# A nanobody against a DUF4325 domain

The target is a bacterial DUF4325 domain-containing protein.

Target sequence: MNKKPEIIINIYDYAGSFAENKDVARTIREKYLFPALKEGKHVILDYSKVDSTTQSFTHALISSAIKNFKEDFFNIVSFKSCTETVRDIIGIVTEYMQKHI

Starting nanobody, numbered sequentially along the chain: DVQLVESGGGLVQAGGSLRLSCAASGFTFSSNTMYWGRQAPGKGREWVSGILSDGSATAYASSVKGRFTISRDNAKNTLYLQMNNLKPEDTALYYCVKRVYRSSGDEFTLRYKDYWGQGTQVTVSS

Predicted structure:
């Protein structure tokens, strides 16, 4: 019964409308994303008010989580309210990381 | 409904160049990140390069970085791969790829389905 509890991580609250700072991404990852994933909670990465991001921010935020949690990451993490630009960057970083480390 | 038709392959000497094209239809091309993939004889499929929907950023496999250039023309619904300084190890069937992530409403996950074209053969002789 684990009706999966959900954790919402509001990217804008930490990174602002242009999410680019790699240190902020690492902080979000280590303080919020990893603990939720270790507890088996579903995580929503909410990009409301985020207009754009960078490949480096996105890599810092999600790449090690994908490596450590593998199929679980794909099943329990979702991305919400992404602009087309943000969605594109998440996609290309995900593909690049799986081919290059 | 999604259709991806690659062209521009052929036989070329090592050190030569080719330009591949992919004509896309059945979806809104200008709203989609696009990729090139390839499959060498006896090998699995390999990701080669990707480009954001507006062309503002690109990524490349390390084996082709500096030699291949991905580009797109959204007015023509066409994806391109300029291949320079070709090597025999670049010999492969080259595919245009559209990746579709699973989504519901304004949420998506990284689980996906790929749509591949028929491919265009590139053969590099030494």
């Amino acid at each position: 019964m684990n009706k999966k509890p959900e954790i919402i991580i509001n990217i804008y609250d930490y990174a602002g409308s242009f999410a680019e700072n790699k240190d902020v991404a690492r902080t979000i990852r280590e303080k919020y994303l990893f603990p939720a994933l270790k507890e088996g909670k579903h995580v929503i990465l909410d990009y409301s008010k985020v207009d754009s991001t960078t490949q480096s921010f996105t890599h810092a935020l999600i790449s090690s989580a994908i490596k450590n949690f593998k199929e679980d990451f794909f099943n329990i993490v979702s991305f919400k309210s992404c602009t087309e630009t943000v969605r594109d960057i998440i996609g290309i970083v995900t593909e690049y990381m799986q081919k290059h480390i | 409904d999604v259709q991806l038709v690659e062209s521009g392959g052929g036989l070329v000497q090592a050190g030569g160049s080719l330009r591949l094209s992919c004509a896309a239809s059945g979806f809104t091309f200008s709203s989609n990140t696009m990729y090139w993939g390839r499959q060498a004889p006896g090998k699995g499929r390999e990701w080669v390069s990707g480009i954001l929907s507006d062309g503002s950023a690109t990524a490349y496999a390390s084996s082709v970085k500096g030699r291949f250039t991905i580009s797109r023309d959204n007015a023509k619904n066409t994806l391109y791969l300029q291949m320079n300084n070709l090597k025999p190890e670049d010999t492969a069937l080259y595919y245009c790829v559209k990746r579709v992530y699973r989504s519901s409403g304004d949420e998506f996950t990284l689980r996906y389905k790929d749509y591949w074209g028929q491919g265009t053969q590139v053969t590099v002789s030494s």

All structures here are computed rather than measured, as is every verdict on whether a substitution helps binding, hurts it or leaves it alone.

## The target's charged side chains

Round 1 pairs L52I in CDR2 with R99D in CDR3, and predicted binding is much weaker. In the starting design, the binder's Leu52 packs against Asp88, Ile89 and Ile92 on a target helix, while its Arg99 forms a salt bridge with Glu95 further along. The variant cannot be placed reliably. Aspartate would confront Glu95 with a like charge, a plausible cause, though the pair is not separated here. The starting design remains the incumbent, the best so far.

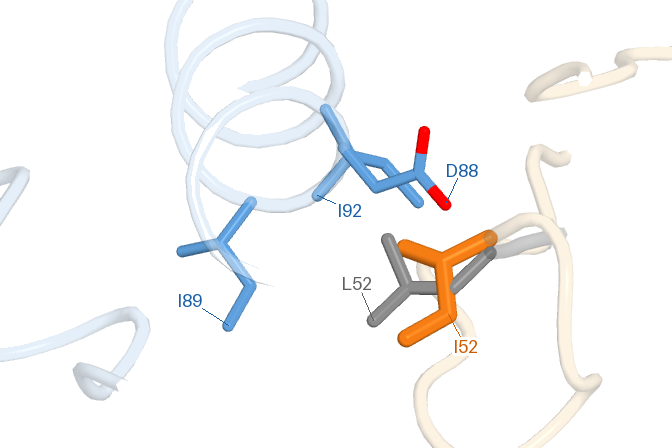
L52I laid onto the earlier pose beside target Asp88, Ile89 and Ile92, with the old side chain gray, the new one orange and target residues blue. Only one of the repeated predictions is pictured each time, with dashes for its possible hydrogen bonds; the text goes by what most predictions agree on, which may be fewer bonds.

Round 2 makes D106N and R111S in CDR3, which together are predicted to weaken binding. Asn106 keeps the hydrogen bonds to target Ser81 but, being neutral, loses the salt bridge to Lys80. Ser111 still hydrogen-bonds to target Asn75 and adds a bond to the Phe74 backbone, but gives up packing on Phe74 and a salt bridge to Glu71. Either lost charge could matter, and neither substitution is kept.

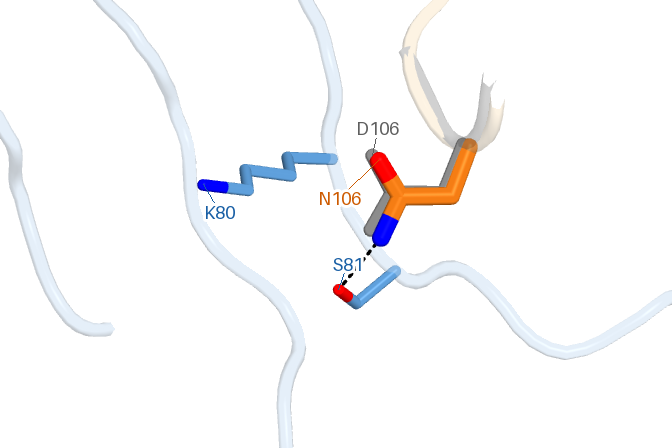
D106N with target Lys80 and Ser81.

Round 3 combines S30N in CDR1 with L52I, and the modelled interaction gets much stronger. Residue 30 only grazes target Glu84 before and after, and Ile52 meets Asp88, Ile89 and Ile92 as leucine did. Elsewhere, framework Trp47 and Trp116 gain packing on the target's Ile101. The local contacts do not explain the gain, and neither substitution can claim it alone, but this tolerance of Ile52 points to R99D as the problem in round 1. The variant becomes the incumbent.

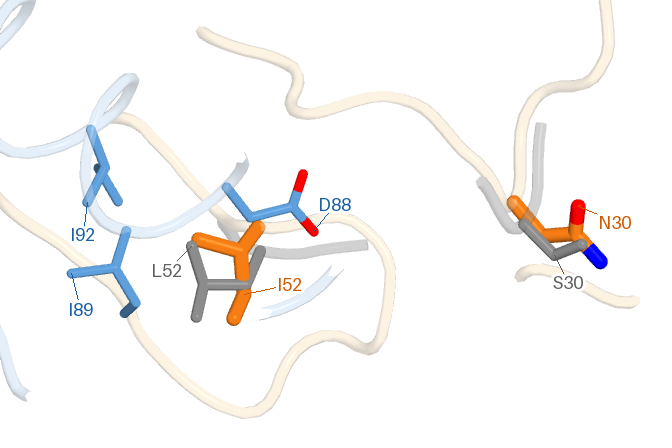
L52I and S30N, with target Asp88, Ile89 and Ile92.

## The hydrophobic patch around Phe74 and Phe79

In round 4, F108W and R111H have a strongly negative predicted effect. The incumbent's Phe108 makes backbone hydrogen bonding with target Phe79, on a strand, and packs against Phe79, Cys82, Arg87 and Ile90. Its Arg111 lies on target Phe74 and bonds to Asn75. With a larger ring at 108 and a shorter, mostly neutral side chain at 111, no dependable pose emerges, so the blame cannot be divided.

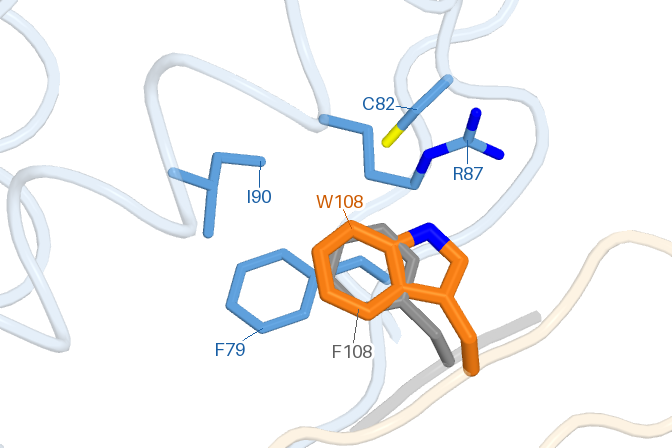
F108W among target Phe79, Cys82, Arg87 and Ile90.

Round 5 tests R111F alone, which is expected to hurt badly. The ring packs on target Phe74 and Asn75 but cannot supply arginine's hydrogen bond, and the framework tryptophans lose the target's Ile101. Nonpolar packing by itself appears insufficient here.

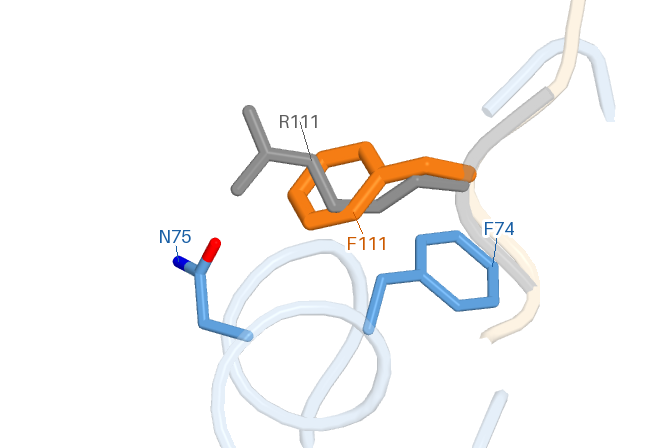
R111F beside target Phe74 and Asn75.

With L110V in round 6, predicted binding is far weaker. The binder's Leu110 nestles among target Phe73, Phe74, Phe79 and Thr94, a largely hydrophobic pocket, whereas the valine variant has no trustworthy pose. Valine is also nonpolar, but it is shorter and branches next to the backbone, so the pocket probably selects for reach and shape.

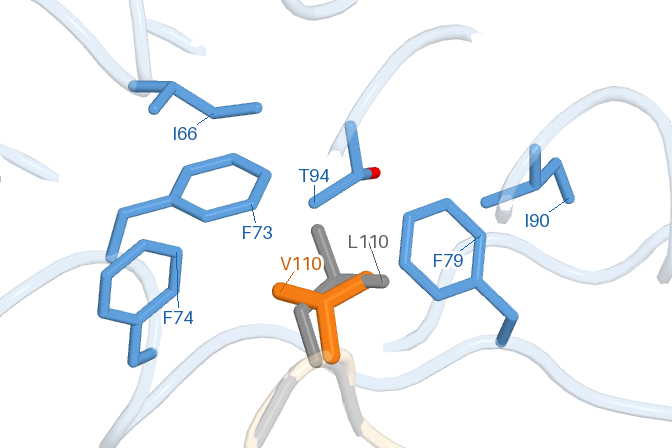
L110V with target Ile66, Phe73, Phe74, Phe79, Ile90 and Thr94.

Round 7 brings I52L and L110P, predicted to weaken binding severely. No reliable complex is obtained. Leucine at 52 already packed on the target helix in the starting design, so proline is the likelier culprit: it lacks Leu110's reach into the pocket and constrains the CDR3 backbone.

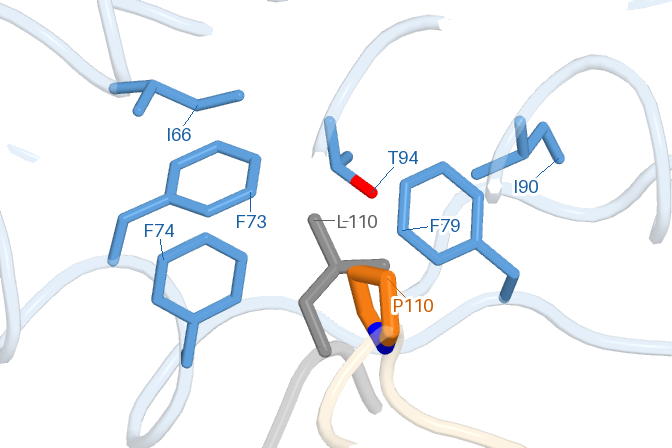
L110P with target Ile66, Phe73, Phe74, Phe79, Ile90 and Thr94.

Round 8 makes R111N, and the predicted effect is negative. Asparagine bonds to the backbone of target Phe74, but arginine's packing on that residue and its bond to Asn75 disappear, as does the framework packing on the target's Ile101. Polarity alone seems no replacement for a long, charged side chain.

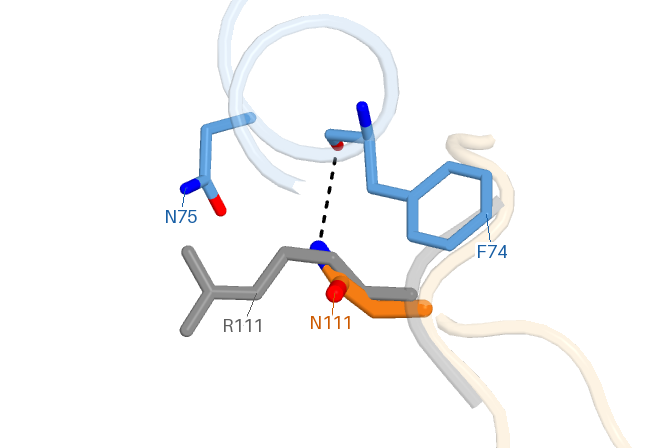
R111N beside target Phe74 and Asn75.

In round 9, I52F and L110R make the modelled interaction much weaker, and the binder's placement becomes uncertain. Phenylalanine may crowd the helix where Ile52 meets target Ile89 and Ile92, while arginine would bring a charge into the aromatic pocket that holds Leu110. Either could be responsible, and the round 3 design remains the incumbent.

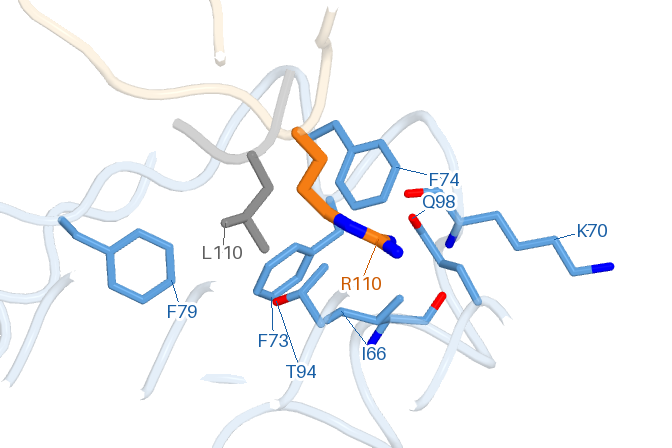
L110R laid onto the earlier pose, with nearby target residues including Phe73, Phe74, Phe79 and Thr94.

## The helix from Asp88 to Glu95 and the neighbouring strand

Round 10 introduces T33A in CDR1, which is predicted to strengthen binding. The binder's Thr33 hydrogen-bonds to target Asp88, whereas Ala33 simply packs against it. A hydrogen bond is not automatically worth keeping, since burying polar groups costs their contact with water, and the smaller side chain may also fit more easily. Ala33 joins the incumbent.

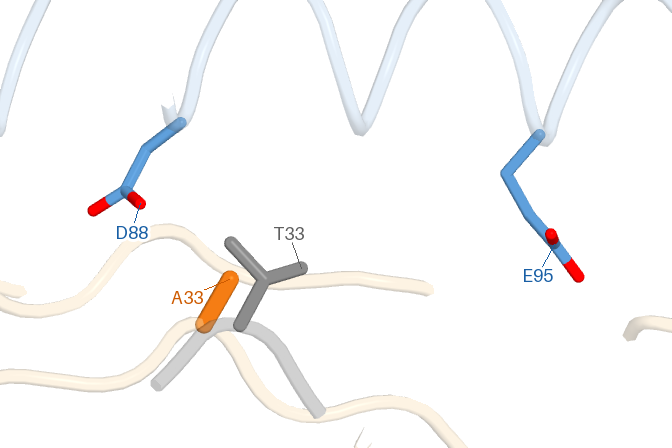
T33A with target Asp88 and Glu95.

Round 11 isolates F108W, and predicted binding is much weaker. Tryptophan retains phenylalanine's backbone bonding and its packing on target Phe79, Cys82, Arg87 and Ile90. However, the binder's Tyr101 loses its bond to the target's Gly91 backbone, and its Glu107 shifts its packing from Lys80 to Ser78. The larger ring seems to disturb the surrounding loop, and could by itself account for round 4.

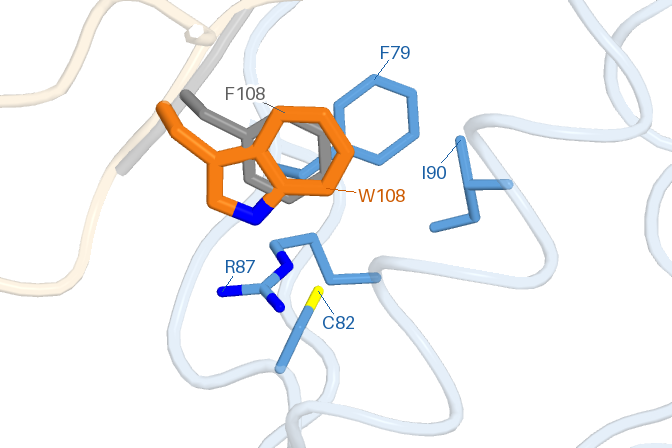
F108W with target Phe79, Cys82, Arg87 and Ile90.

G50A, the CDR2 substitution of round 12, is expected to hurt. Gly50 hardly reaches target Ile92, and alanine packs against it. Yet the binder's Trp47 loses backbone bonding with target Lys99, its Tyr101 loses the bond to Gly91, and its Trp116 leaves the target's Ile101. Even a methyl group may hold the helix away from its other partners.

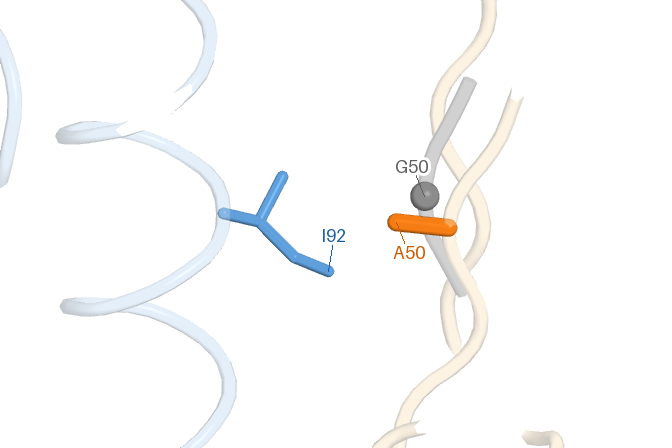
G50A beside target Ile92.

Round 13 joins D54L in CDR2 to R99M, with a large negative predicted effect. The binder's Asp54 only brushes target Thr85, and leucine finds no lasting contact. Met99 packs on target Gly91 and Glu95 but cannot form arginine's salt bridge. The binder's Tyr101 also moves from Gly91 to Arg87, and its Asp106 loses the salt bridge to Lys80. As in round 1, a positive charge at 99 looks valuable, though it is again not tested alone.

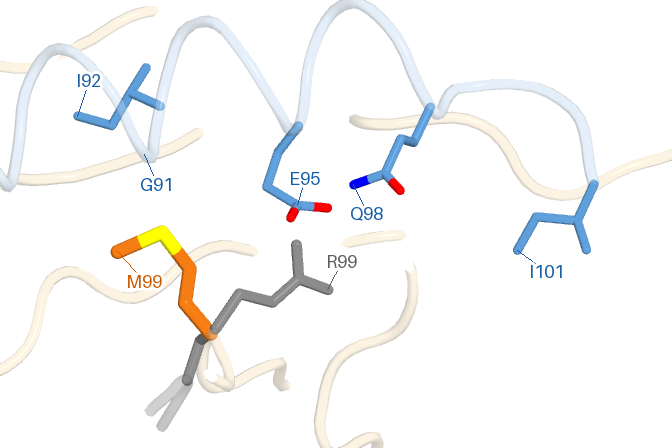
R99M with target Gly91, Ile92, Glu95, Gln98 and Ile101.

Round 14 makes G50F, and the modelled interaction gets far weaker. Like alanine, the ring packs on target Ile92, and the binder's Ala59 gains contact with Tyr96. But Ala33 loses target Asp88, and the backbone bonds from Trp47 to target Lys99 and from Thr58 to target Gln55 vanish. The penalty grows with side-chain size, suggesting that glycine leaves room the helix needs.

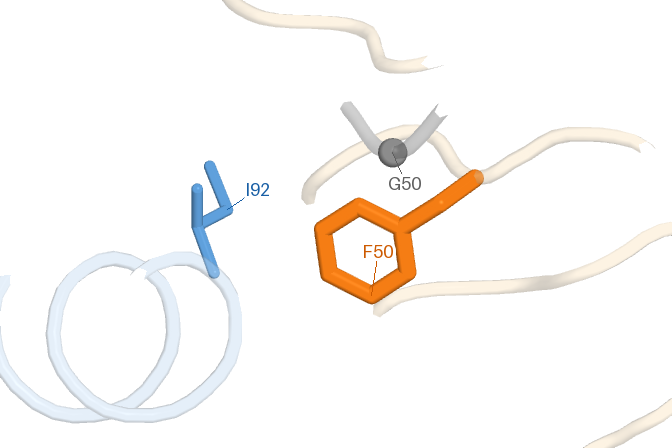
G50F beside target Ile92.

In round 15, I52W and T109M are predicted to weaken binding greatly. The incumbent's Ile52 lies against the target helix and its Thr109 against Ser78 on the strand, but the variant has no dependable pose. Both side chains grow, so crowding is plausible at either site.

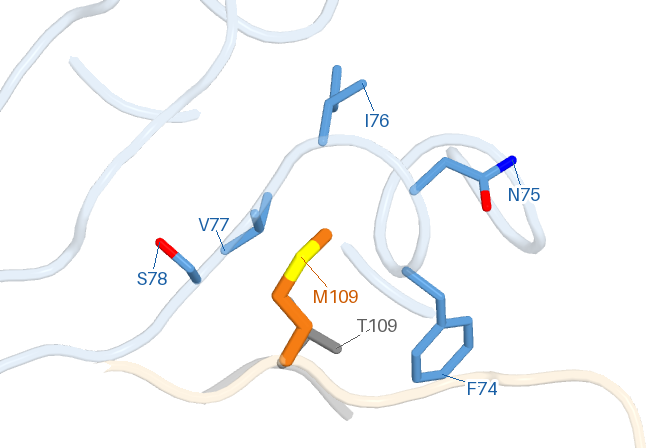
T109M with target Phe74, Asn75, Ile76, Val77 and Ser78.

Round 16 tests Y101G in CDR3, and predicted binding is far weaker, with no reliable placement. The binder's Tyr101 rests on target Gly91 and hydrogen-bonds to its backbone. A glycine in a helix leaves a flat, exposed patch that suits a ring. Removing the tyrosine side chain forfeits that fit and may also loosen CDR3.

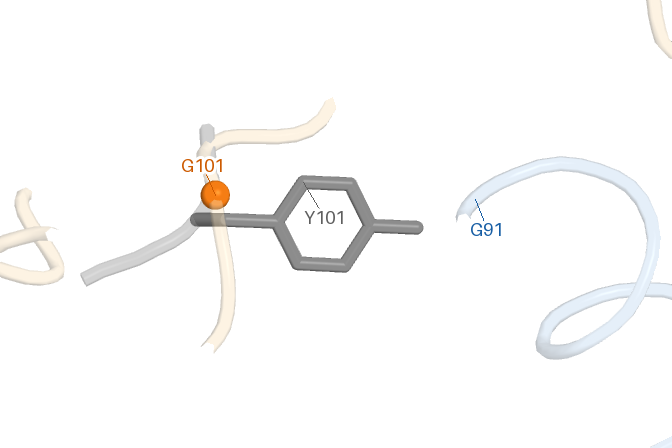
Y101G laid onto the earlier pose beside target Gly91.

## The helix near Glu84 and the rim at Asn75

Round 17 makes S53H in CDR2, and the predicted effect is positive. Histidine preserves serine's backbone and side-chain hydrogen bonds to target Asp88 and adds packing on Glu84 and Thr85. A polar ring probably suits this acidic stretch because it covers more surface while still donating a hydrogen bond. His53 enters the incumbent.

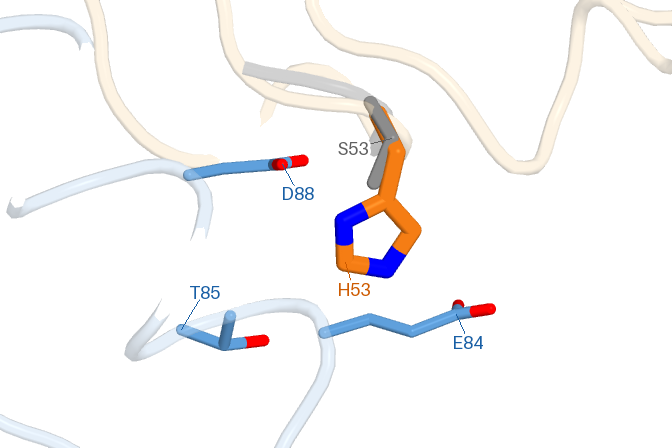
S53H with target Glu84, Thr85 and Asp88.

Round 18 combines I51P in CDR2 with Y101N, a pair expected to hurt severely. The binder's Ile51 only skims target Ile92, whereas proline packs on Asp88, Gly91 and Ile92. Asn101 gives up tyrosine's hold on Gly91 and merely grazes Arg87. The binder appears to shift: its Asp54 approaches the like-charged Glu84 and Asp88, and framework backbone bonds to target Lys99 and Ile101 break. Either substitution could drive this.

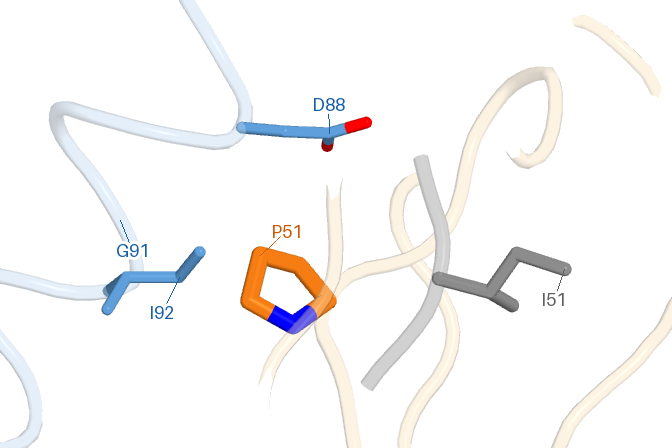
I51P with the old binder laid onto the new pose, beside target Asp88, Gly91 and Ile92.

With R111K in round 19, predicted binding is essentially unchanged. Lysine packs on target Phe74 and bonds to Asn75 just as arginine does, and the binder's Tyr101 gains a bond to target Glu95. A long chain with a positive tip seems to be what this position needs. With no clear gain, Arg111 stays.

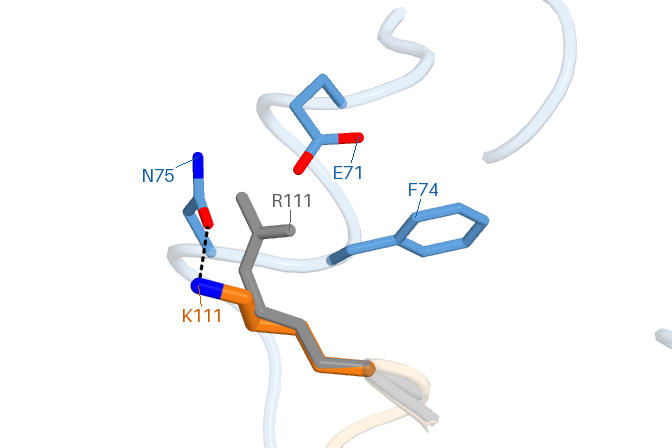
R111K with target Glu71, Phe74 and Asn75.

## The whole interface

The best design overall is that of round 17, carrying S30N, T33A, L52I and S53H. Its interface is modelled with confidence, and its predicted binding is much stronger than that of the starting design.

Final sequence: DVQLVESGGGLVQAGGSLRLSCAASGFTFNSNAMYWGRQAPGKGREWVSGIIHDGSATAYASSVKGRFTISRDNAKNTLYLQMNNLKPEDTALYYCVKRVYRSSGDEFTLRYKDYWGQGTQVTVSS

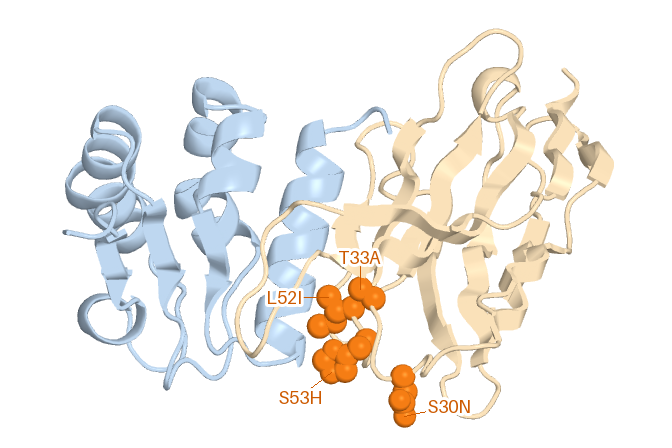
The final complex, with the target pale blue, the binder pale orange and side chains that differ from the start as orange spheres.

The predictions favor keeping CDR3's anchors: Leu110 in the target's aromatic pocket, Phe108 beside Phe79, Tyr101 over Gly91, and arginine or lysine at 111 against Phe74 and Asn75. Paired substitutions suggest, less firmly, keeping Arg99 near target Glu95 and Asp106 opposite target Lys80. Along the helix, they favor a small Ala33, a polar ring at 53, glycine at 50, and Ile52 together with Asn30, while framework Trp47 and Trp116 hold the target's C-terminal tail.

The predictions argue against added bulk at binder positions 50 and 108, a shorter or charged residue at 110, loss of the ring at 101, and neutral replacements at 111. A new local contact is favored only when the rest of the interface stays in place.